Researcher: The target is a type II toxin-antitoxin system RelE/ParE family toxin from Bacteroidota: MRYKLIIQPEVFEDIQQGIDWYNSRQKGLGKRFFNAVQHEYKTLRVNPGFQVRYDEVKCLPVKKFPYMIHYYINEESKTVVIMGVINTYLNPSIWEKRTGKIN

The starting nanobody, numbered sequentially along its chain, is: EVQLLESGGGLVQPGGSLRLSCAASGRSSLLYNMGWFRQAPGKGREFVATIELFDGNTYYGDSVKGRFTISRDNSKNTAYLQMNSLRAEDTAVYYCAATHVAADDPSDESEYEYWGQGTQVTVSS

Co-folded model of the target and the binder:
């Protein structure tokens, strides 16, 4: 069974900022970052877990990069809503602001 | 929201060539796949070609390999389908399709989030 992914507008900006950062470090590294995010989308389509609370925001690490995908699951529509792709170590208050939109 | 605009369809003789274009607009940054499907009268939708916009990898349906070439211009968010050696069997409405999420099976139409309205290609003597 597959979930439909809905990507919130802020996430495209998150990903683009990450791509630009990694490209500024090494040519082609932004592409590797973007593909790593795409790989985690595959996991979320098949096995995102389950929603314990209506307003719970879940996290999935992006392998090889210090980023987390923040998401929640709507079981009624079989949809995973991607809320953010956020660097784990840079600023917890940004993470808290986005997760607080639901709480 | 992404909008896809196809162009380049028309009437052509067997053995001729056409070039289709698909321009993406709106929230078109970070599209991962762009491609074409086609539907002939009385038939289901058939996979034609797709390109991965970041990696450049291309995939083709068996009926068009060697005759059609898909390419991209990322600066214009546009994909192109060069169709050579056209046959009557290529007559169909050609639909551009795109998605932000990498396709597991690029030939599966359910992988694509956005669709154009289609452009008619007619191959007739």
């Amino acid at each position: 069974m597959r979930y439909k992914l809905i990507i919130q507008p802020e996430v495209f900006e998150d990903i683009q900022q990450g791509i630009d950062w990694y490209n500024s470090r090494q040519k082609g590294l932004g592409k590797r970052f973007f593909n790593a995010v795409q790989h985690e989308y595959k996991t979320l389509r098949v096995n995102p877990g389950f929603q314990v609370r209506y307003d719970e925001v879940k996290c999935l690490p992006v392998k090889k990069f210090p980023y987390m995908i923040h998401y929640y699951i709507n079981e009624e529509s079989k949809t995973v809503v991607i809320m953010g792709v956020i660097n784990t170590y840079l600023n917890p208050s940004i993470w808290e602001k986005r997760t607080g939109k639901i709480n | 929201e992404v909008q896809l605009l196809e162009s380049g369809g028309g009437l052509v003789q067997p053995g001729g060539s056409l070039r289709l274009s698909c321009a993406a607009s709106g929230r078109s940054s970070l599209l991962y796949n762009m491609g074409w499907f086609r539907q002939a009268p009385g038939k289901g939708r058939e996979f034609v070609a797709t390109i991965e916009l970041f990696d450049g990898n291309t995939y083709y349906g068996d009926s068009v390999k060697g005759r059609f070439t898909i390419s991209r211009d990322n600066s214009k968010n546009t994909a192109y389908l060069q169709m050579n050696s056209l046959r009557a069997e290529d007559t169909a409405v050609y639909y551009c399709a795109a998605t932000h999420v990498a396709a597991d099976d690029p030939s599966d139409e359910s992988e694509y989030e956005y669709w154009g309205q289609g452009t008619q290609v007619t191959v007739s003597s």

Modeller: All structures and binding effects here are computed predictions, so experiments might show something different.

Researcher: How does the binder with A102P and E113A compare with the starting design in affinity?

Modeller: It is predicted to fall short, so the start remains the parent. In CDR3, A102 makes backbone hydrogen bonds to the target's Q38 and R45. Proline, which has no amide hydrogen, keeps only the R45 bond. The pose shifts, and the binder's Y32 loses target F34 and N35. E113 only grazes target L5, so proline is the likelier cause.

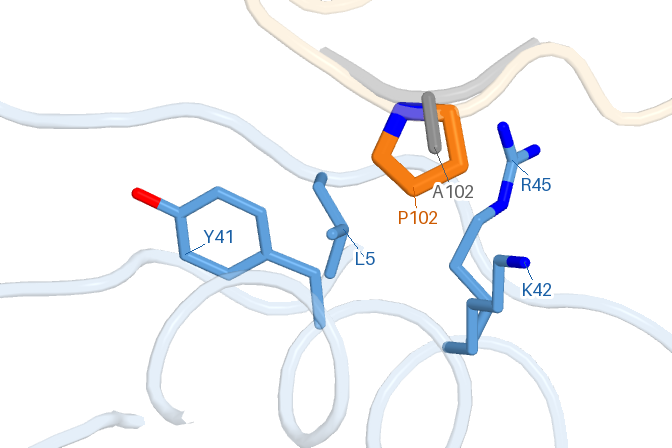
A102P near target L5, Y41, K42 and R45, with the old binder overlaid on the new pose, the old side chain gray, the new one orange and target residues blue. Each close-up shows one of several predicted models, with close polar atoms joined by dashes; the discussion ignores those that don't recur across predictions.

Researcher: What do F54W and H100Y do to binding?

Modeller: They strengthen predicted binding, and both enter the parent. In CDR2, tryptophan keeps phenylalanine's packing against target I19, K31 and F34 and adds a backbone hydrogen bond with K31. In CDR3, tyrosine keeps histidine's contact with target F12 and backbone bond with Q38. Larger rings may cover these mostly nonpolar patches better, though neither mutation is isolated.

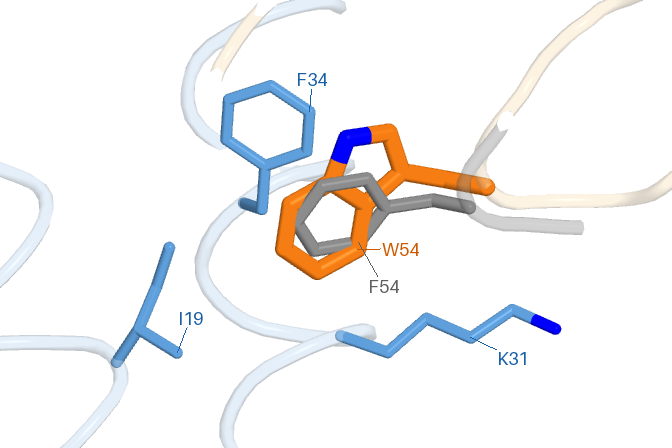
F54W beside target I19, K31 and F34.

Researcher: Do Y32N and W54D reduce affinity?

Modeller: Yes, predicted affinity drops sharply, and the parent stays. Y32, in CDR1, rests against target F34 and Q38, and W54 also covers F34. The variant cannot be placed reliably, so its contacts are unknown. Two small polar side chains probably cannot replace the rings around that hydrophobic surface.

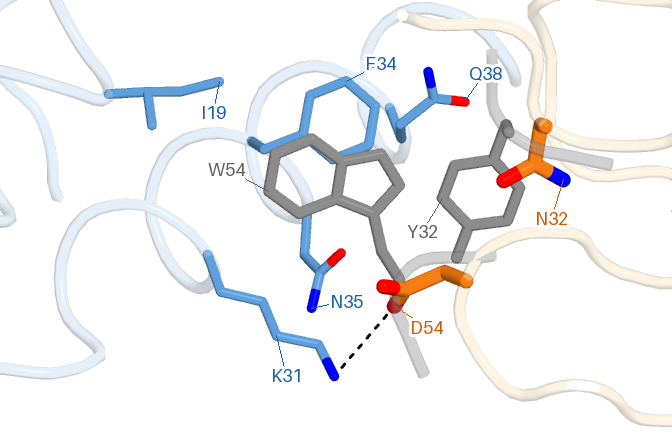
W54D and Y32N with target I19, K31, F34, N35 and Q38.

Researcher: Would L30I and Y100L tighten or loosen the grip on the target?

Modeller: Loosen it greatly, by the prediction, so neither is kept. The parent's L30, in CDR1, nestles among target F12, I15 and F34, while Y100 also meets F12. No dependable binding arrangement emerges for the variant. Moving leucine's branch point and removing a ring may together spoil the fit around F12.

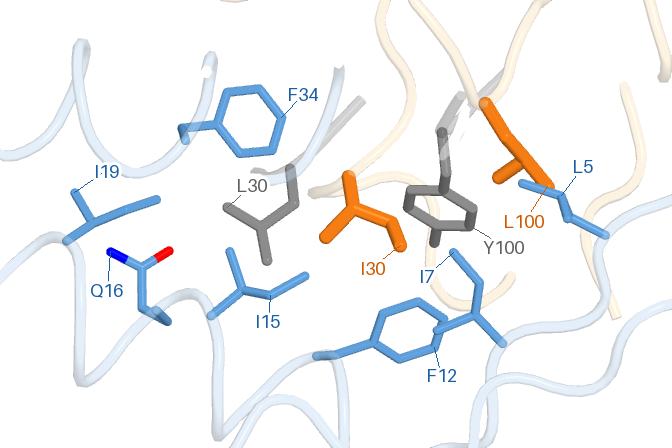
L30I and Y100L with target L5, I7, F12, I15, Q16, I19 and F34.

Researcher: Give me a call on W54F with V101L: keep, cut, or indifferent?

Modeller: Cut; modelled binding worsens. Phenylalanine retains the packing at 54 but gives up the backbone bond with target K31. In CDR3, V101 touches target L5 and Y41, whereas leucine meets Y41 and R45. Either the missing bond or the lost hydrophobic contact with L5 could account for it.

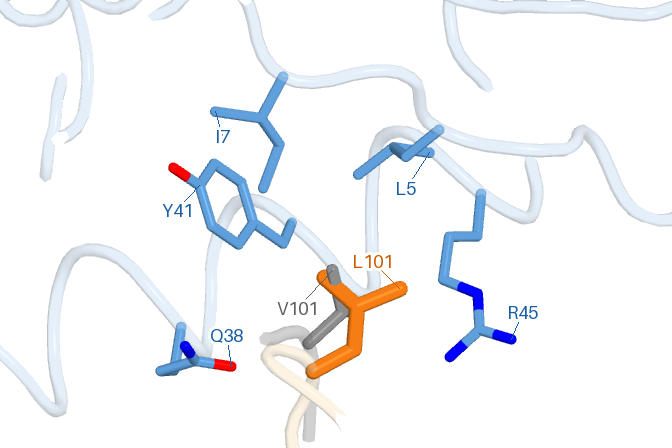
V101L among target L5, I7, Q38, Y41 and R45.

Researcher: Do W54K and V101F leave the target bound more firmly than the parent does?

Modeller: No, less firmly in the prediction, and both are dropped. F101 reaches target L5, I7, Y41 and R45, but K54 holds only F34, losing I19 and K31. Lysine also brings positive charge near target K31, which may be unfavorable. Broader contact at 101 does not rescue the pair.

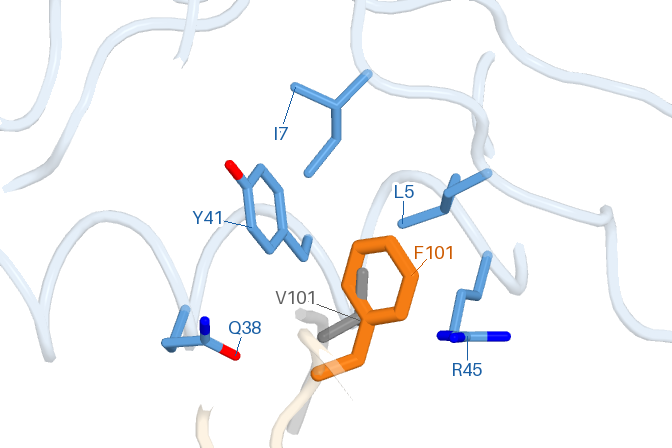
V101F among target L5, I7, Q38, Y41 and R45.

Researcher: How does the variant with L30M and D55Y compare with the parent?

Modeller: Its computed affinity falls far short, so the parent stands. D55, in CDR2, forms a salt bridge with target K31 and a hydrogen bond with N35. Tyrosine removes that charge and adds bulk, while methionine puts a more flexible chain in L30's hydrophobic site. With no trustworthy pose, either remains a possible cause.

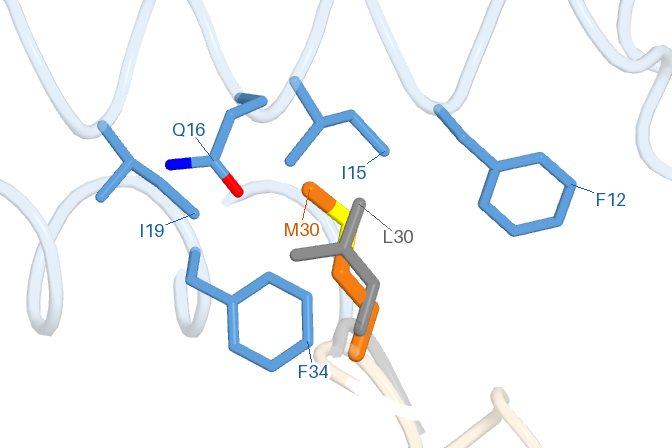
L30M beside target F12, I15, Q16, I19 and F34.

Researcher: What do L30A and D104S do to binding?

Modeller: They greatly weaken predicted binding and are discarded. Alanine still touches target F12 but no longer reaches I15 or F34. In CDR3, serine gives up D104's salt bridge with target R2 and only brushes K42. The binder shifts, plausibly because two anchoring points weaken at once.

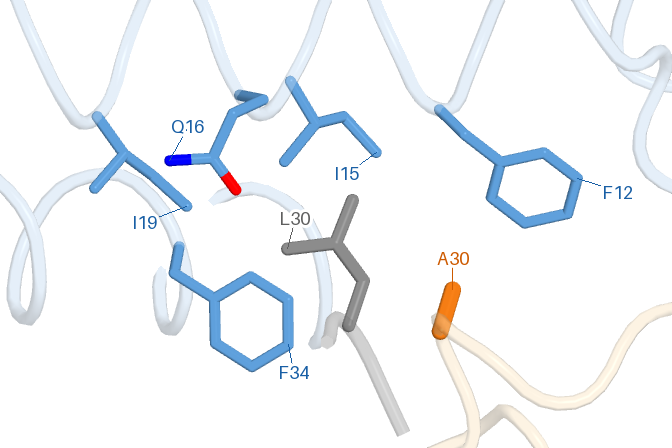
L30A beside target F12, I15, Q16, I19 and F34.

Researcher: Do T99V and V101I reduce affinity?

Modeller: No, predicted affinity increases, and both join the parent. Isoleucine keeps valine's contacts with target L5 and Y41 and adds I7. It branches near the backbone as valine does, so its extra carbon may extend into this hydrophobic patch without disturbing the fit. Binder position 99 has no lasting target contact before or after, though it could contribute indirectly.

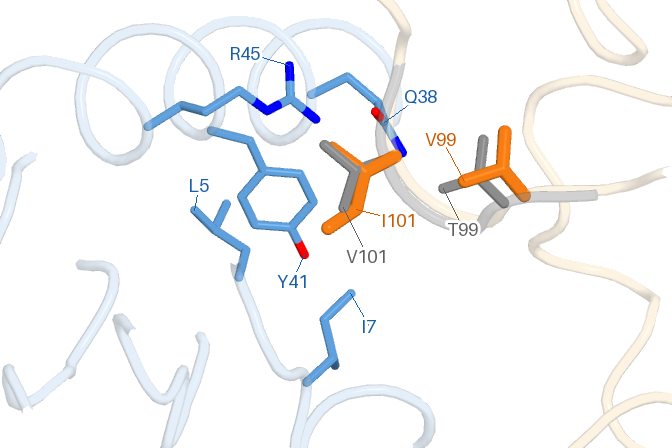
V101I and T99V with target L5, I7, Q38, Y41 and R45.

Researcher: Would R27K and D104N tighten or loosen the grip?

Modeller: Loosen it, the model predicts, so neither carries forward. In CDR1, R27 lies against target F12, whereas lysine merely skims P9. In this parent, D104 forms salt bridges with target R2 and R45, which neutral asparagine cannot make. Both losses may matter, even though the binder's E111 regains a bridge to R45.

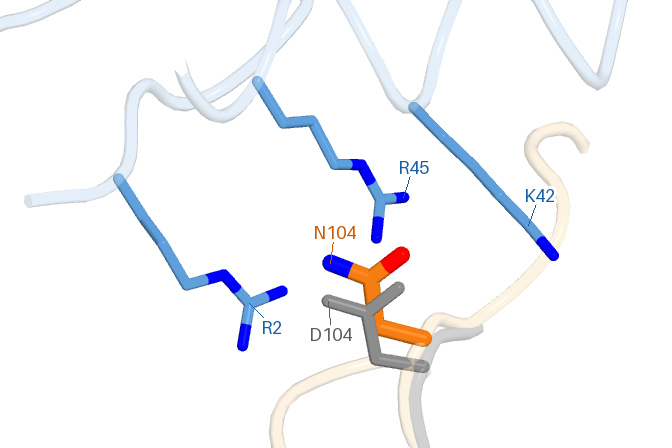
D104N near target R2, K42 and R45.

Researcher: Keep, cut, or indifferent on S28A with W54F?

Modeller: Cut; predicted binding is much worse. Neither serine nor alanine at binder position 28 steadily touches the target. F54 again lacks the backbone bond with target K31, and the binder's D55 loses its salt bridge to that lysine too. This points toward position 54, although S28A might affect the shape of CDR1.

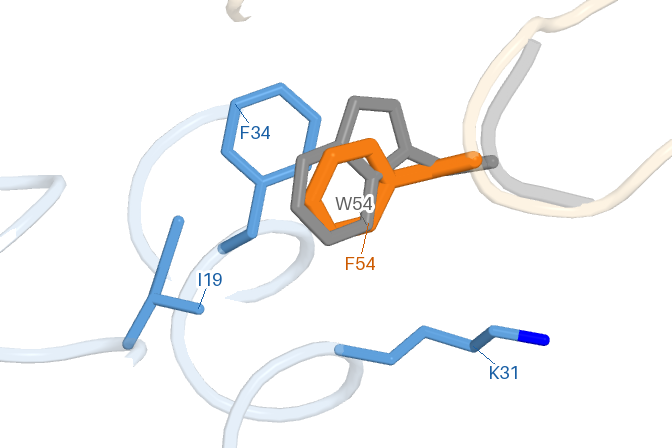
W54F beside target I19, K31 and F34.

Researcher: Do D55S and D104T leave the target bound more firmly?

Modeller: No, about as firmly in the prediction, so the parent is unchanged. S55 loses target K31 and N35, and T104 exchanges two salt bridges for a hydrogen bond with target R45. New links from binder Y32 to N35 and binder E111 to R45 may compensate. Exposed salt bridges often contribute little, since water competes for the charges.

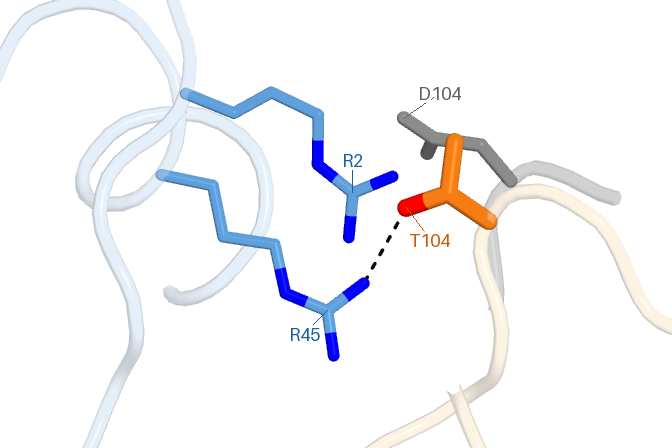
D104T near target R2 and R45.

Researcher: How does L30W with D104E compare with the parent in affinity?

Modeller: It is expected to fall short and is set aside. W30 touches target F12 and F34 and gains a hydrogen bond with Q16, but loses I15, suggesting the ring is too bulky to sit where leucine does. E104 keeps the negative charge yet scarcely meets target R2 and R45, so side-chain length seems to matter for those bridges.

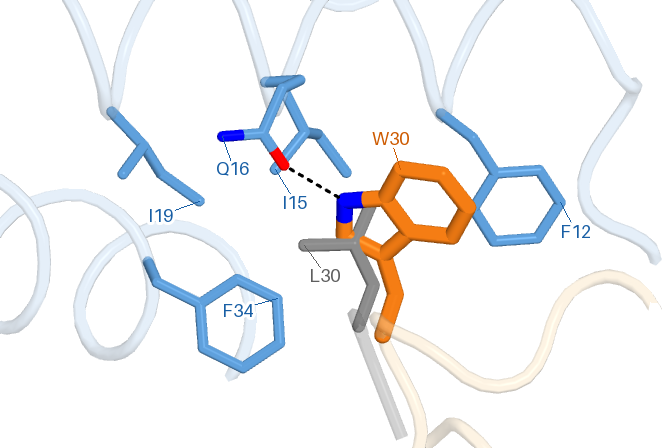
L30W beside target F12, I15, Q16, I19 and F34.

Researcher: What do A102V and A103P do to binding?

Modeller: They strengthen it in the model, giving a new parent. V102 preserves the backbone bonds with target Q38 and R45 and adds packing against Q38 and K42, whose side chains offer nonpolar stretches below their polar tips. Binder position 103 makes no steady contact either way, but proline may stiffen CDR3. This step cannot separate their contributions.

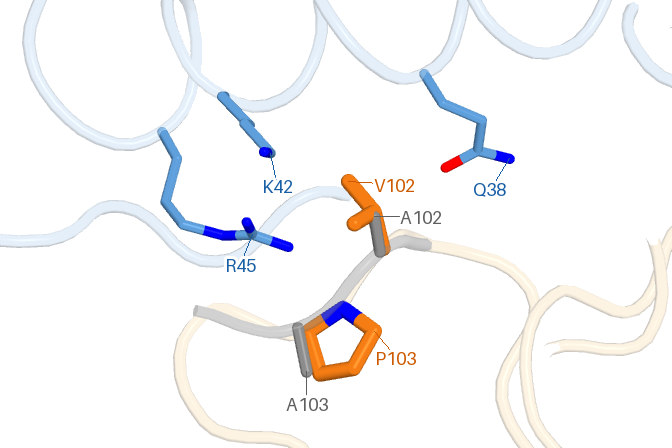
A102V and A103P with target Q38, K42 and R45.

Researcher: Do W54F and V102A reduce affinity?

Modeller: Yes, computed affinity falls steeply, so W54 and V102 stay. F54 loses the backbone bond with target K31. A102 keeps its backbone bonds but stops packing against target Q38 and K42. The binder's P103 is still present, so that proline is apparently not enough to offset the two reversions.

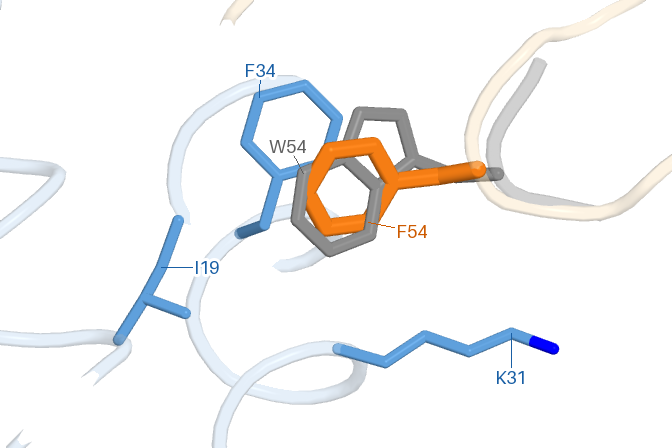
W54F beside target I19, K31 and F34.

Researcher: Would R27Y and V102F tighten or loosen the grip?

Modeller: Loosen it considerably, according to the prediction, and both are rejected. Y27 keeps target F12 and adds a hydrogen bond with E13, while F102 keeps valine's partners, so the local contacts do not explain it. Elsewhere, the binder's L30 loses target I15 and F34. The new rings may hold it away from that patch.

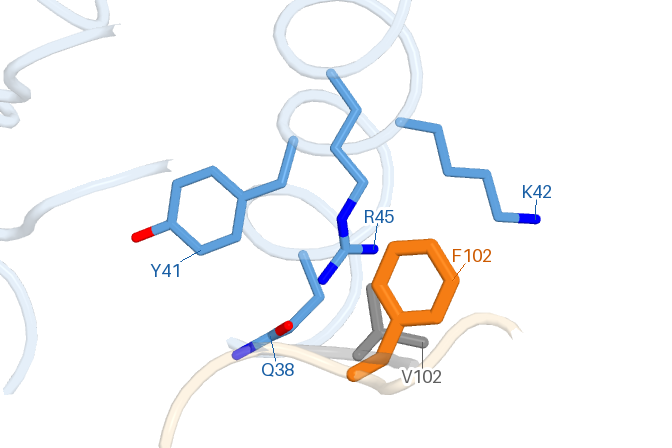
V102F near target Q38, Y41, K42 and R45.

Researcher: What is your call on D55E with Y100L: keep, cut, or indifferent?

Modeller: Cut; modelled binding worsens. E55 retains the links to target K31 and N35, and L100 retains F12 and the backbone bond with Q38, so the contacts give no clear reason. Perhaps a ring suits F12 better than leucine does, or the longer glutamate costs more to hold in place.

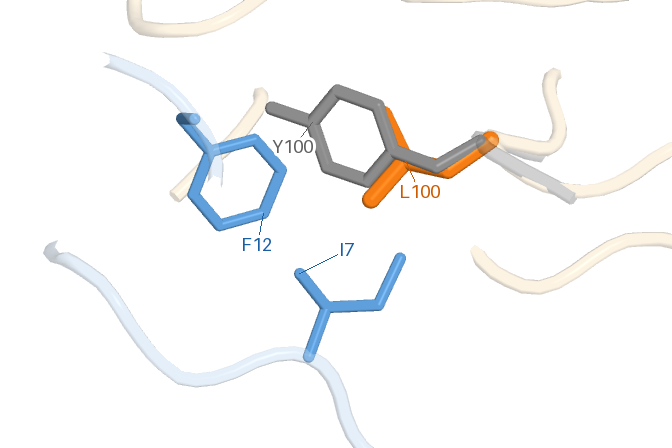
Y100L beside target I7 and F12.

Researcher: Do Y32L and V102Y leave the target bound more firmly than the parent does?

Modeller: No, far less firmly by the prediction, and the parent stays. The variant's placement is too uncertain to read contacts from. In the parent, Y32 meets target F34 and Q38, and V102 meets Q38 and K42. Removing one ring and inserting another may upset the fit around Q38.

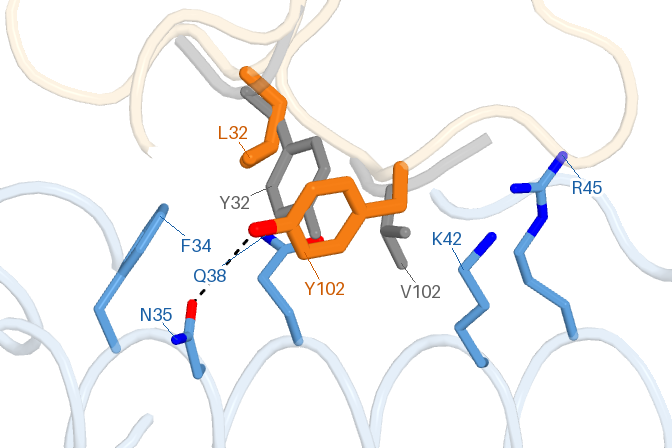
V102Y and Y32L with target F34, N35, Q38, K42 and R45.

Researcher: Which design comes out best overall?

Modeller: The one carrying F54W, T99V, H100Y, V101I, A102V and A103P, which has a confidently modelled interface and is predicted to bind far better than the start: EVQLLESGGGLVQPGGSLRLSCAASGRSSLLYNMGWFRQAPGKGREFVATIELWDGNTYYGDSVKGRFTISRDNSKNTAYLQMNSLRAEDTAVYYCAAVYIVPDDPSDESEYEYWGQGTQVTVSS

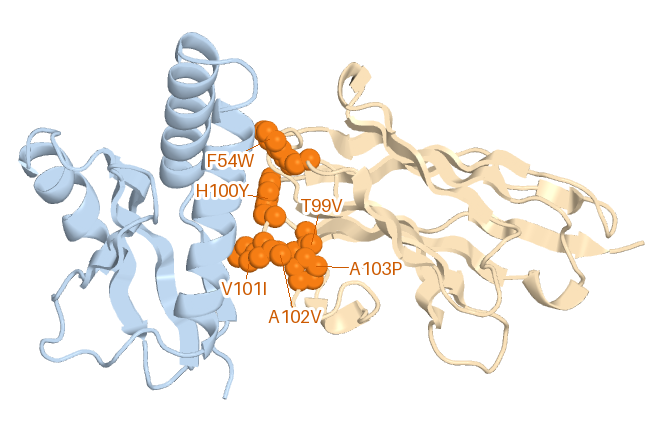
The final complex, with the target pale blue, the binder pale orange and side chains that differ from the start as orange spheres.

Researcher: What does this target want from a binder?

Modeller: The predictions favor closely fitted hydrophobic side chains, though every step pairs two mutations, so individual preferences are inferred. On the binder, they favor leucine at 30 against target F12, I15 and F34, tyrosines at 32 and 100 against F34 and F12 respectively, and tryptophan at 54 against I19, K31 and F34. Binder R27 also covers F12. In CDR3, they favor isoleucine at 101 for target L5, I7 and Y41, and valine at 102, packed against Q38 and K42 with its backbone bonded to Q38 and R45.

The binder's D55, D104 and E111 complement the target's positive charges, although the two aspartates can give way together to small hydroxyl residues at little predicted cost. The predictions disfavor variants that resize or reshape L30, replace W54, remove the rings at 32 or 100, or put proline or an aromatic residue at 102.